Q: What is the target, and what does the starting design look like? Here are the sequences.

Target, the cellobiose-specific PTS system IIA component from Lactococcus: MSDKYENPTSDEYMEVVMGIIMSGGNAKGLAFQAIQQAKEGNFAEAEQSLTDASNELRNAHDVQTDLLTRLAQGEKIGWNLYMVHAQDHLMNAITFKDLAVELVGQEKRIQALENK

Starting minibinder: SYLEKFMNLVESGKGREAFREFKRAILELKREAPSEEEFRRARHRYVREALAFYLAFQANPEAVRRARRQ

The two are predicted to dock like this:
């Protein structure tokens, strides 16, 4: 009997990979949407899109935390290129969302100054 | 098919709906399968095909859209 995520070619493992990749991709898409909405002056919509992006990232972060907890408890956690790729997407999405928060704020400032 | 629905949602920019469909499709495959073995085979095919599509779409959305329009 192997540990749940020991075999990285298992469907259970690949479902985790898919979830992380898609959550990250969805968060990046929402963060990019927030920037565009801010450029259009739609700041309420931009803030909602950033909130939705954070919720998507929380889903992936919870999955990653579960894997790290299992590893720390001594479970064998397998490795493959798909999981490495998924983690890259997740980290990139987190960074992009954090930058998008700053860009929305800067756009709000710019438009306020332009209307003076 | 489940895969076609997933691909349509991804291609349409409905990523959150696509993720919900991915999870839902696996639950439906489990419910429909007459045995655990048949479920595992159906899940295996679906998961791998959906992942391959998603990764290809992330890499080059226009190439994927063009290929699907034939």
């Amino acid at each position: 009997m192997s540990d749940k995520y020991e075999n990285p070619t298992s469907d259970e493992y690949m479902e985790v990979v898919m979830g992380i990749i898609m959550s990250g991709g969805n968060a990046k898409g929402l963060a990019f949407q927030a920037i565009q909405q801010a450029k259009e002056g739609n700041f309420a919509e931009a803030e909602q899109s950033l909130t939705d992006a954070s919720n998507e990232l929380r889903n992936a972060h919870d999955v990653q935390t579960d894997l790290l907890t299992r590893l720390a408890q001594g479970e064998k956690i397998g490795w493959n290129l798909y999981m490495v790729h998924a983690q890259d997407h997740l980290m990139n999405a987190i960074t992009f969302k954090d930058l998008a928060v700053e860009l929305v704020g800067q756009e709000k400032r710019i438009q306020a100054l332009e209307n003076k | 098919s489940y895969l076609e629905k997933f691909m349509n949602l991804v291609e349409s920019g409905k990523g959150r709906e696509a993720f919900r469909e991915f999870k839902r499709a696996i639950l439906e495959l489990k419910r429909e399968a007459p045995s655990e073995e048949e479920f595992r085979r159906a899940r295996h095919r679906y998961v791998r095909e959906a992942l391959a599509f998603y990764l290809a779409f992330q890499a080059n959305p226009e190439a994927v859209r063009r290929a699907r329009r034939q």

A: All structures and outcomes here are computed rather than measured, with each mutation judged by how a structure prediction model rates the interface. The binder leans mainly on its second and third helices. Its Phe6, Phe19, Phe22, Val47, Leu51 and Tyr54 cover a hydrophobic strip around target Met14, Met18 and Met22. On either side, binder Arg16 reaches target Asp52, and binder Arg43 meets target Asp11, Glu12 and Glu15.

Q: Binder Ala50, in helix 3, only grazes target Met18. Does Ala50Phe bring about stronger binding than the start?

A: No, predicted binding weakens greatly. The model cannot place the binder reliably, perhaps because a phenyl ring has no room beside the methionine.

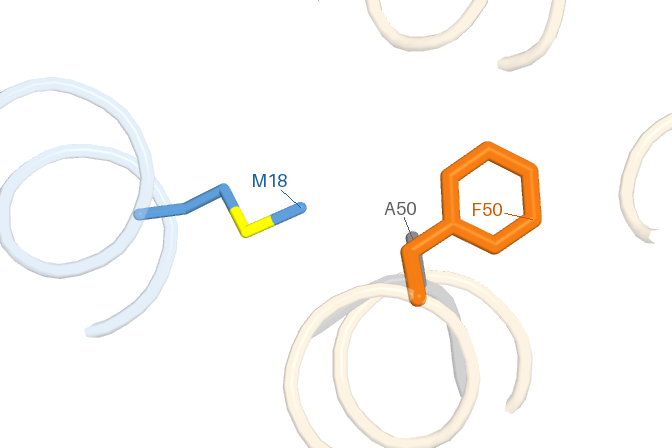
Ala50Phe with target Met18, showing the old side chain in gray, the new one in orange and the target in blue. Dashes in these pictures mark polar contacts in a single prediction; only those that persist from model to model count as bonds in the text.

Q: Binder Arg40, also in helix 3, lightly brushes target Asp11. Would Arg40Glu make the binder better?

A: Probably, yes, and it becomes the current lead. Glu40 also only brushes Asp11, while binder Val47 gains contact with target Glu15. A small shift in seating may help, but the contacts do not explain why an acid is favored near another acid.

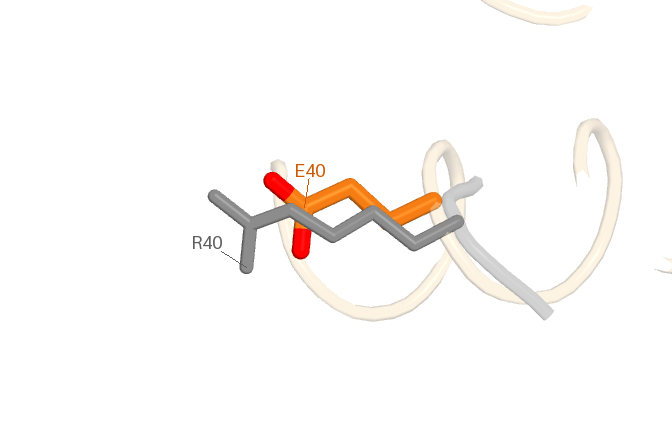
Arg40Glu, with no target residue close enough to draw.

Q: In helix 2, binder Ala18 just reaches target Met22. Does Ala18Trp disrupt the association?

A: Yes, association is predicted to be severely disrupted, with no dependable binding arrangement. The bulky indole probably crowds the interface or the binder's own helices.

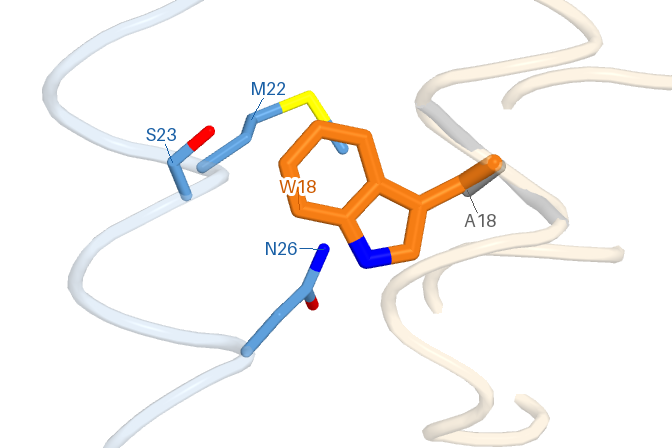
Ala18Trp overlaid on the earlier design's pose, with target Met22, Ser23 and Asn26.

Q: Binder Arg43, in helix 3, forms salt bridges with target Asp11, Glu12 and Glu15. How does Arg43Gly look for binding?

A: Very poor; predicted binding deteriorates sharply, and the binder's placement becomes uncertain. Glycine offers the acidic cluster no side chain and may also loosen the helix.

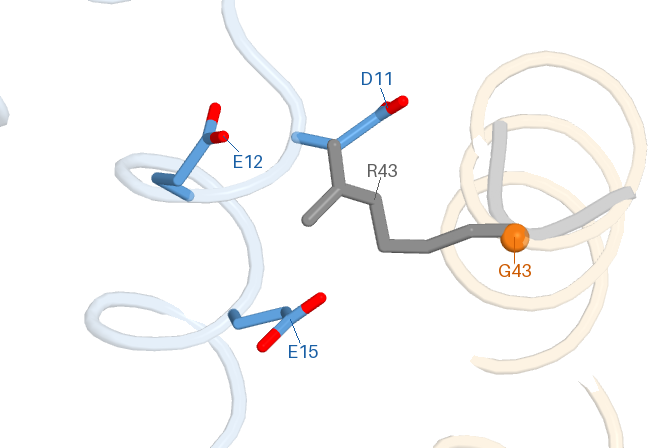
Arg43Gly overlaid on the earlier design's pose, with target Asp11, Glu12 and Glu15.

Q: Binder Ile26, in helix 2, rests against target Glu15. If Ile26Tyr were made, would binding suffer?

A: Yes, it is expected to suffer badly. No trustworthy complex emerges, which suggests that a long, rigid ring fits poorly where the compact isoleucine sits.

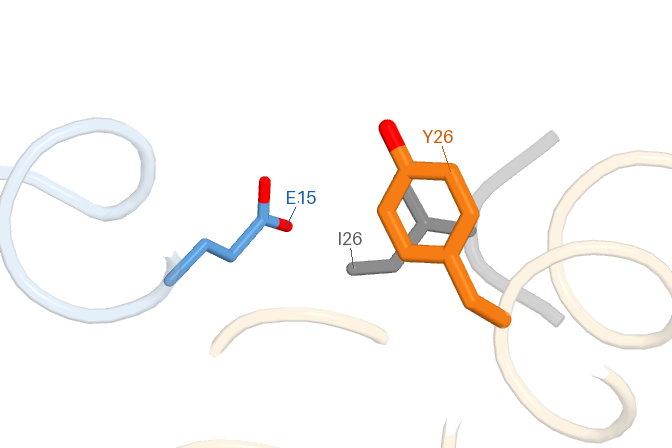
Ile26Tyr with target Glu15.

Q: Binder Phe19, in helix 2, lies on target Gly19 and Met22. Does Phe19Lys bring about stronger binding than the current lead?

A: Yes, stronger binding is predicted, and the mutation joins Arg40Glu in the current lead. Lys19 still touches Met22, hydrogen-bonds to target Ser23 and forms a salt bridge with target Glu56. Binder Phe22 now reaches Met22 too. Lysine seems suited to this border, with a hydrocarbon stem for the methionine and a charged tip for the polar rim.

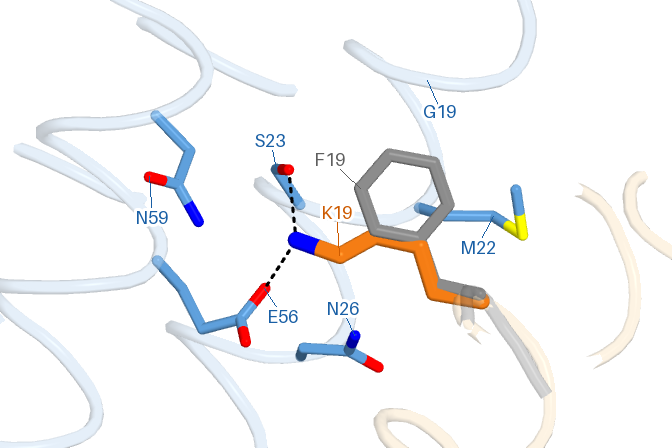
Phe19Lys with target Gly19, Met22, Ser23, Asn26, Glu56 and Asn59.

Q: Would Arg43Leu, at the binder arginine that pairs with target Asp11, Glu12 and Glu15, make the binder better?

A: Probably not; it looks worse. Leu43 touches Asp11 but makes no salt bridges, and binder Phe22 loses contact with Glu15. Leucine may do less harm than glycine because it preserves the helix and some contact, but both point to the value of the charge.

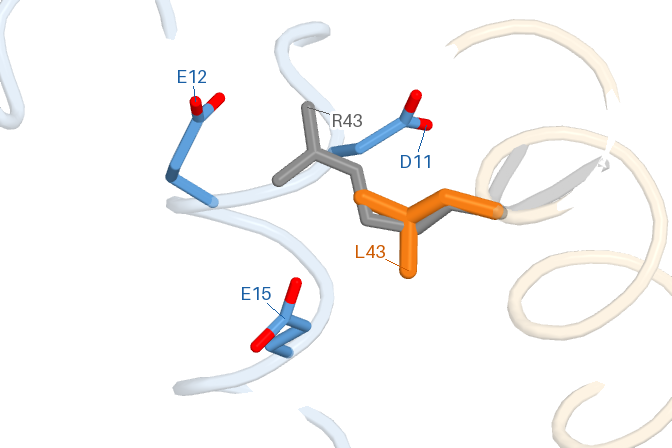
Arg43Leu with target Asp11, Glu12 and Glu15.

Q: Binder Gln58, in helix 3, hydrogen-bonds to target His89. Does Gln58Leu disrupt the association?

A: No, predicted association is essentially unaffected, and Gln58 stays. Leucine lies against the histidine instead, apparently an even trade for the hydrogen bond.

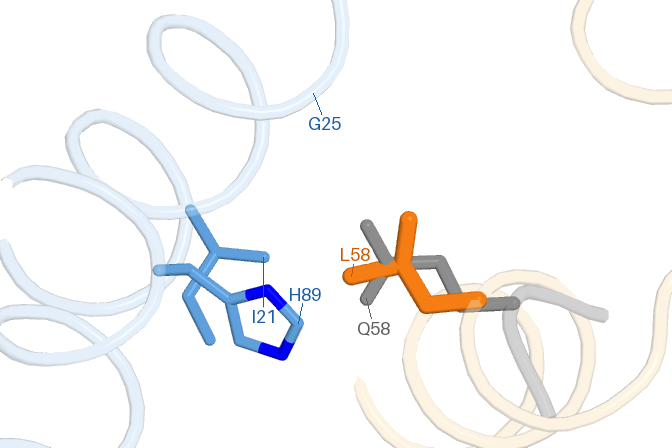
Gln58Leu with target Ile21, Gly25 and His89.

Q: Binder Arg16 spans target Asn26, Leu30, Asp52 and Glu56. Binder Arg43 and His44 both engage target Asp11, and binder Tyr54 covers target Met18, Ile21 and Met22. How do Arg16Thr, Arg43Asn, His44Arg and Tyr54Thr together look for binding?

A: Very poor; modelled binding deteriorates greatly. Thr16 only skims Asn26 and Glu56, and Thr54 retains just Met18. Asn43 hydrogen-bonds to target Glu15 and Arg44 forms a salt bridge with Asp11, but binder Phe22 loses Glu15. The shorter side chains probably give up too much, though no single mutation can be blamed.

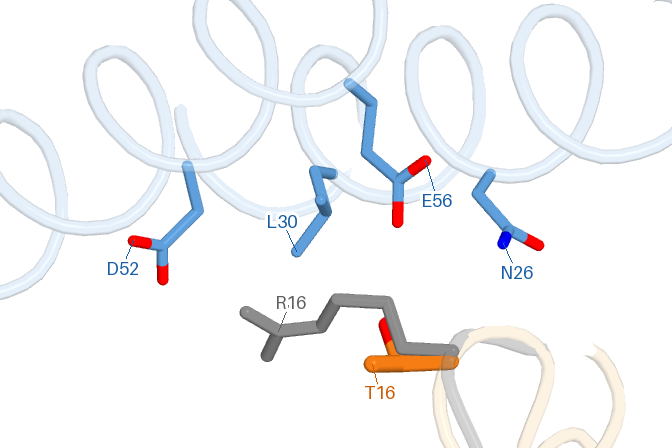
Arg16Thr with target Asn26, Leu30, Asp52 and Glu56.

Q: Binder Gly15, in helix 2, makes a backbone hydrogen bond to target Asn26. If Gly15Asp were made, would binding suffer?

A: Yes, predicted binding suffers heavily. Asp15 keeps the bond and presses on Asn26, but binder Arg16 loses contact with target Glu56, and binder Phe22 with target Met22. The added side chain may nudge the helix away where glycine allows a close approach.

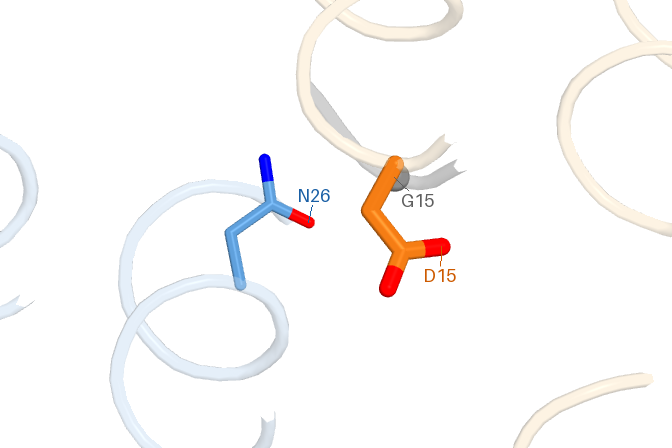
Gly15Asp with target Asn26.

Q: Binder Arg69, in helix 4, has no lasting contact with the target. Does Arg69Asn bring about stronger binding?

A: No; predicted binding roughly matches the current lead, which stays. Asn69 makes no stable contact either, so the position seems to lie outside the interface.

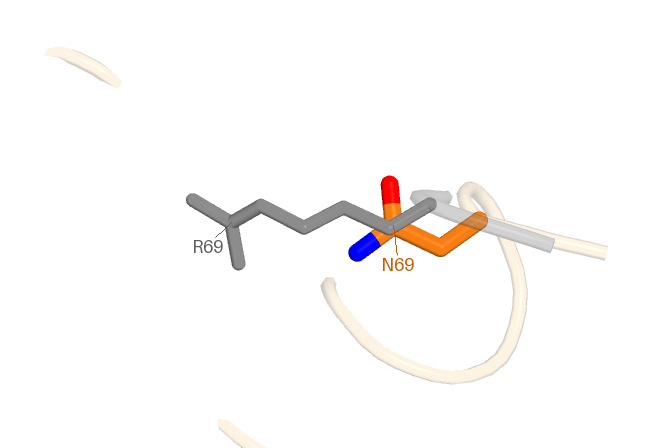
Arg69Asn, with no target residue near enough to show.

Q: Binder Lys19 engages target Met22, Ser23 and Glu56, while binder Glu40 grazes target Asp11. Binder Arg48 contacts target Thr9, Asp11 and Met14, and binder Tyr54 sits on the hydrophobic strip. Would Lys19Leu, Glu40Leu, Arg48Lys and Tyr54Glu together make the binder better?

A: Probably not; it looks worse. Leu19 keeps only Met22, Leu40 still grazes Asp11, Lys48 loses its hold on the target, and Glu54 gives up target Ile21. Binder His44 gains a backbone hydrogen bond to Asp11, while binder Phe22 leaves Met22. Lost polar links and an acid on the hydrophobic strip are plausible causes, but their effects cannot be separated.

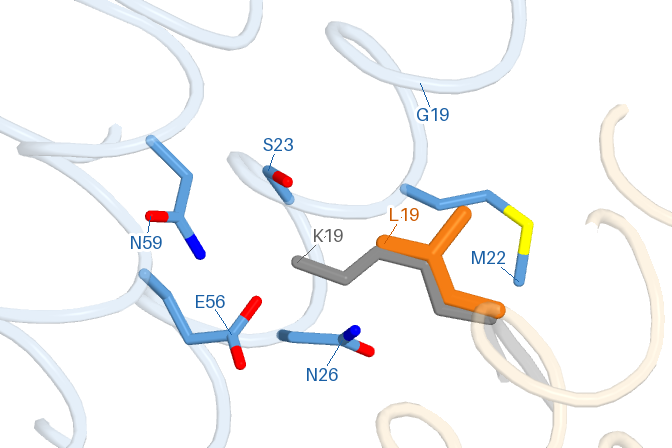
Lys19Leu with target Gly19, Met22, Ser23, Asn26, Glu56 and Asn59.

Q: Binder Lys23 and Leu27 in helix 2, Ala59 in helix 3 and Asn60 in the following loop make no persistent target contacts. Do Lys23Phe, Leu27Pro, Ala59Ser and Asn60Asp together disrupt the association?

A: No, association is predicted to improve, and all four enter the current lead. Only Phe23 reaches the target, lying over its Gly19, where the absent side chain leaves room for a ring. That may help, though the gain belongs to the set. It comes despite binder Arg43 losing its salt bridge to target Asp11, and binder Glu40 sitting near that like charge.

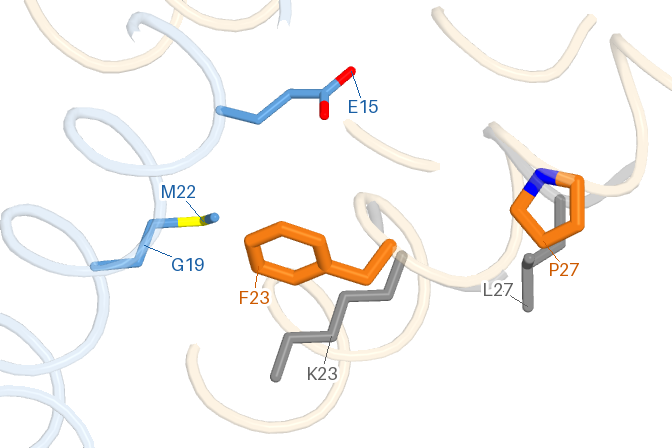
Lys23Phe and Leu27Pro with target Glu15, Gly19 and Met22.

Q: Binder Phe6, in helix 1, touches target Met18 and Met22, and binder Ala50 skims Met18. Binder Arg43 pairs with target Glu15, and binder Arg48 with target Asp11. How do Phe6Trp, Arg43Asn, Arg48Val and Ala50Phe together look for binding?

A: Very poor; predicted binding falls steeply, and the model finds no convincing fit. Ala50Phe is already damaging alone in the starting design, and removing the arginines may add to the harm. Trp6 cannot be judged separately.

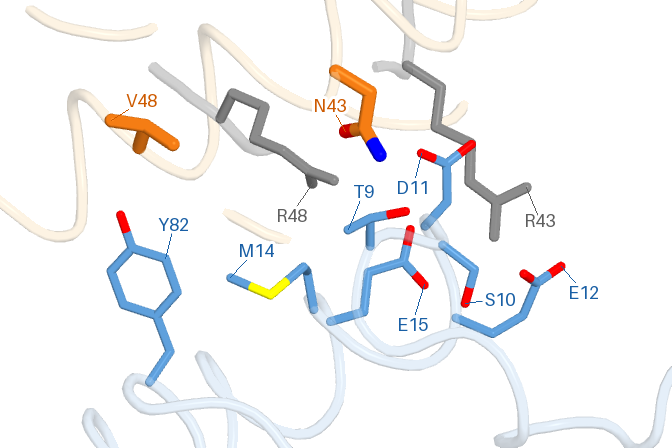
Arg43Asn and Arg48Val with target Thr9, Ser10, Asp11, Glu12, Met14, Glu15 and Tyr82.

Q: Binder Phe23 covers target Gly19. If Phe23Asp were made, would binding suffer?

A: Yes, binding is expected to suffer. Asp23 makes no lasting target contact, and binder Lys19 loses its bonds to target Ser23 and Glu56. This supports a role for the ring, although the new acid could also be drawing the lysine away.

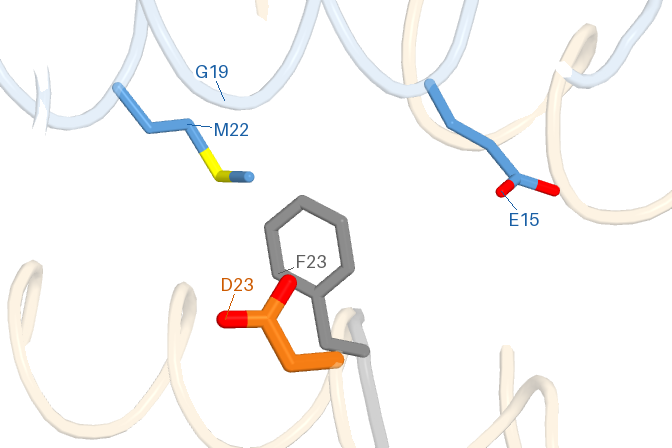
Phe23Asp with target Glu15, Gly19 and Met22.

Q: Binder Arg16 pairs with target Asp52, binder Ile26 and Arg43 meet target Glu15, and binder Leu51 lies against target Met18 and Tyr82. Do Arg16Lys, Ile26Phe, Arg43Lys and Leu51Ala together bring about stronger binding?

A: No, predicted binding weakens greatly, leaving no reliable pose even though the charges are preserved. The ring at 26 echoes Ile26Tyr, alanine may leave a cavity, and lysine may not match arginine's reach. Any of these could contribute.

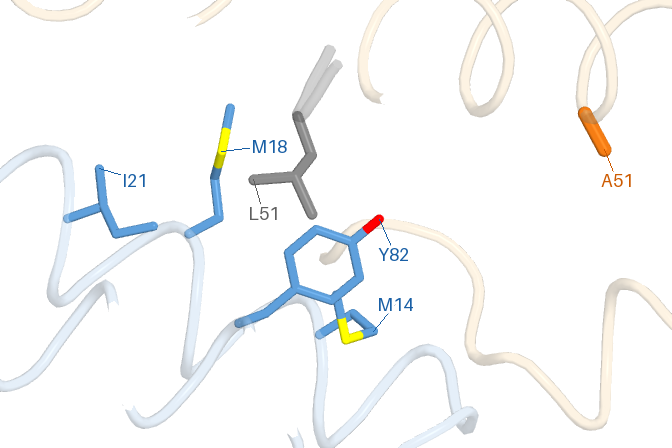
Leu51Ala overlaid on the earlier design's pose, with target Met14, Met18, Ile21 and Tyr82.

Q: Which design is best overall?

A: The one carrying Phe19Lys, Lys23Phe, Leu27Pro, Arg40Glu, Ala59Ser and Asn60Asp. Its interface is modelled with confidence, and it is predicted to bind far better than the start.

Final sequence: SYLEKFMNLVESGKGREAKREFFRAIPELKREAPSEEEFERARHRYVREALAFYLAFQSDPEAVRRARRQ

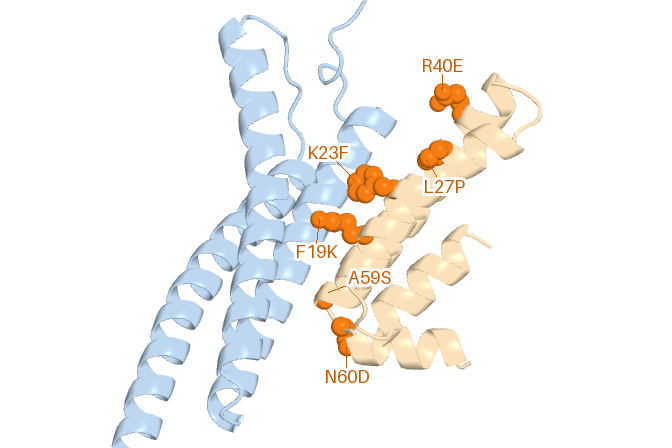
The final complex, with the target in pale blue, the binder in pale orange and side chains that differ from the start as orange spheres.

Q: What does this target want from a binder?

A: The predictions favor a hydrophobic center with positive charges on its flanks. Binder Phe6, Phe22, Val47, Leu51, Tyr54 and Leu55 cover target Met14, Met18, Ile21, Met22 and Tyr82, although none of those binder residues is changed alone. Binder Phe23 extends that cover over target Gly19.

On one flank, binder Arg16 and Lys19 supply long, basic side chains for target Asp52 and Glu56. On the other, binder Arg43 and Arg48 meet target Glu15 and Asp11, helped by binder His44. The single mutations give the clearest support to Lys19 and Arg43. Charge matching is not the whole story, since glutamate is favored over arginine at binder position 40.

The predictions also favor keeping binder Gly15, Ala18 and Ala50 small and Ile26 compact, while positions 58 and 69 tolerate the replacements tried. They argue against aromatic rings at 18, 26 or 50, aspartate at 15 or 23, and removing the positive charge at 43.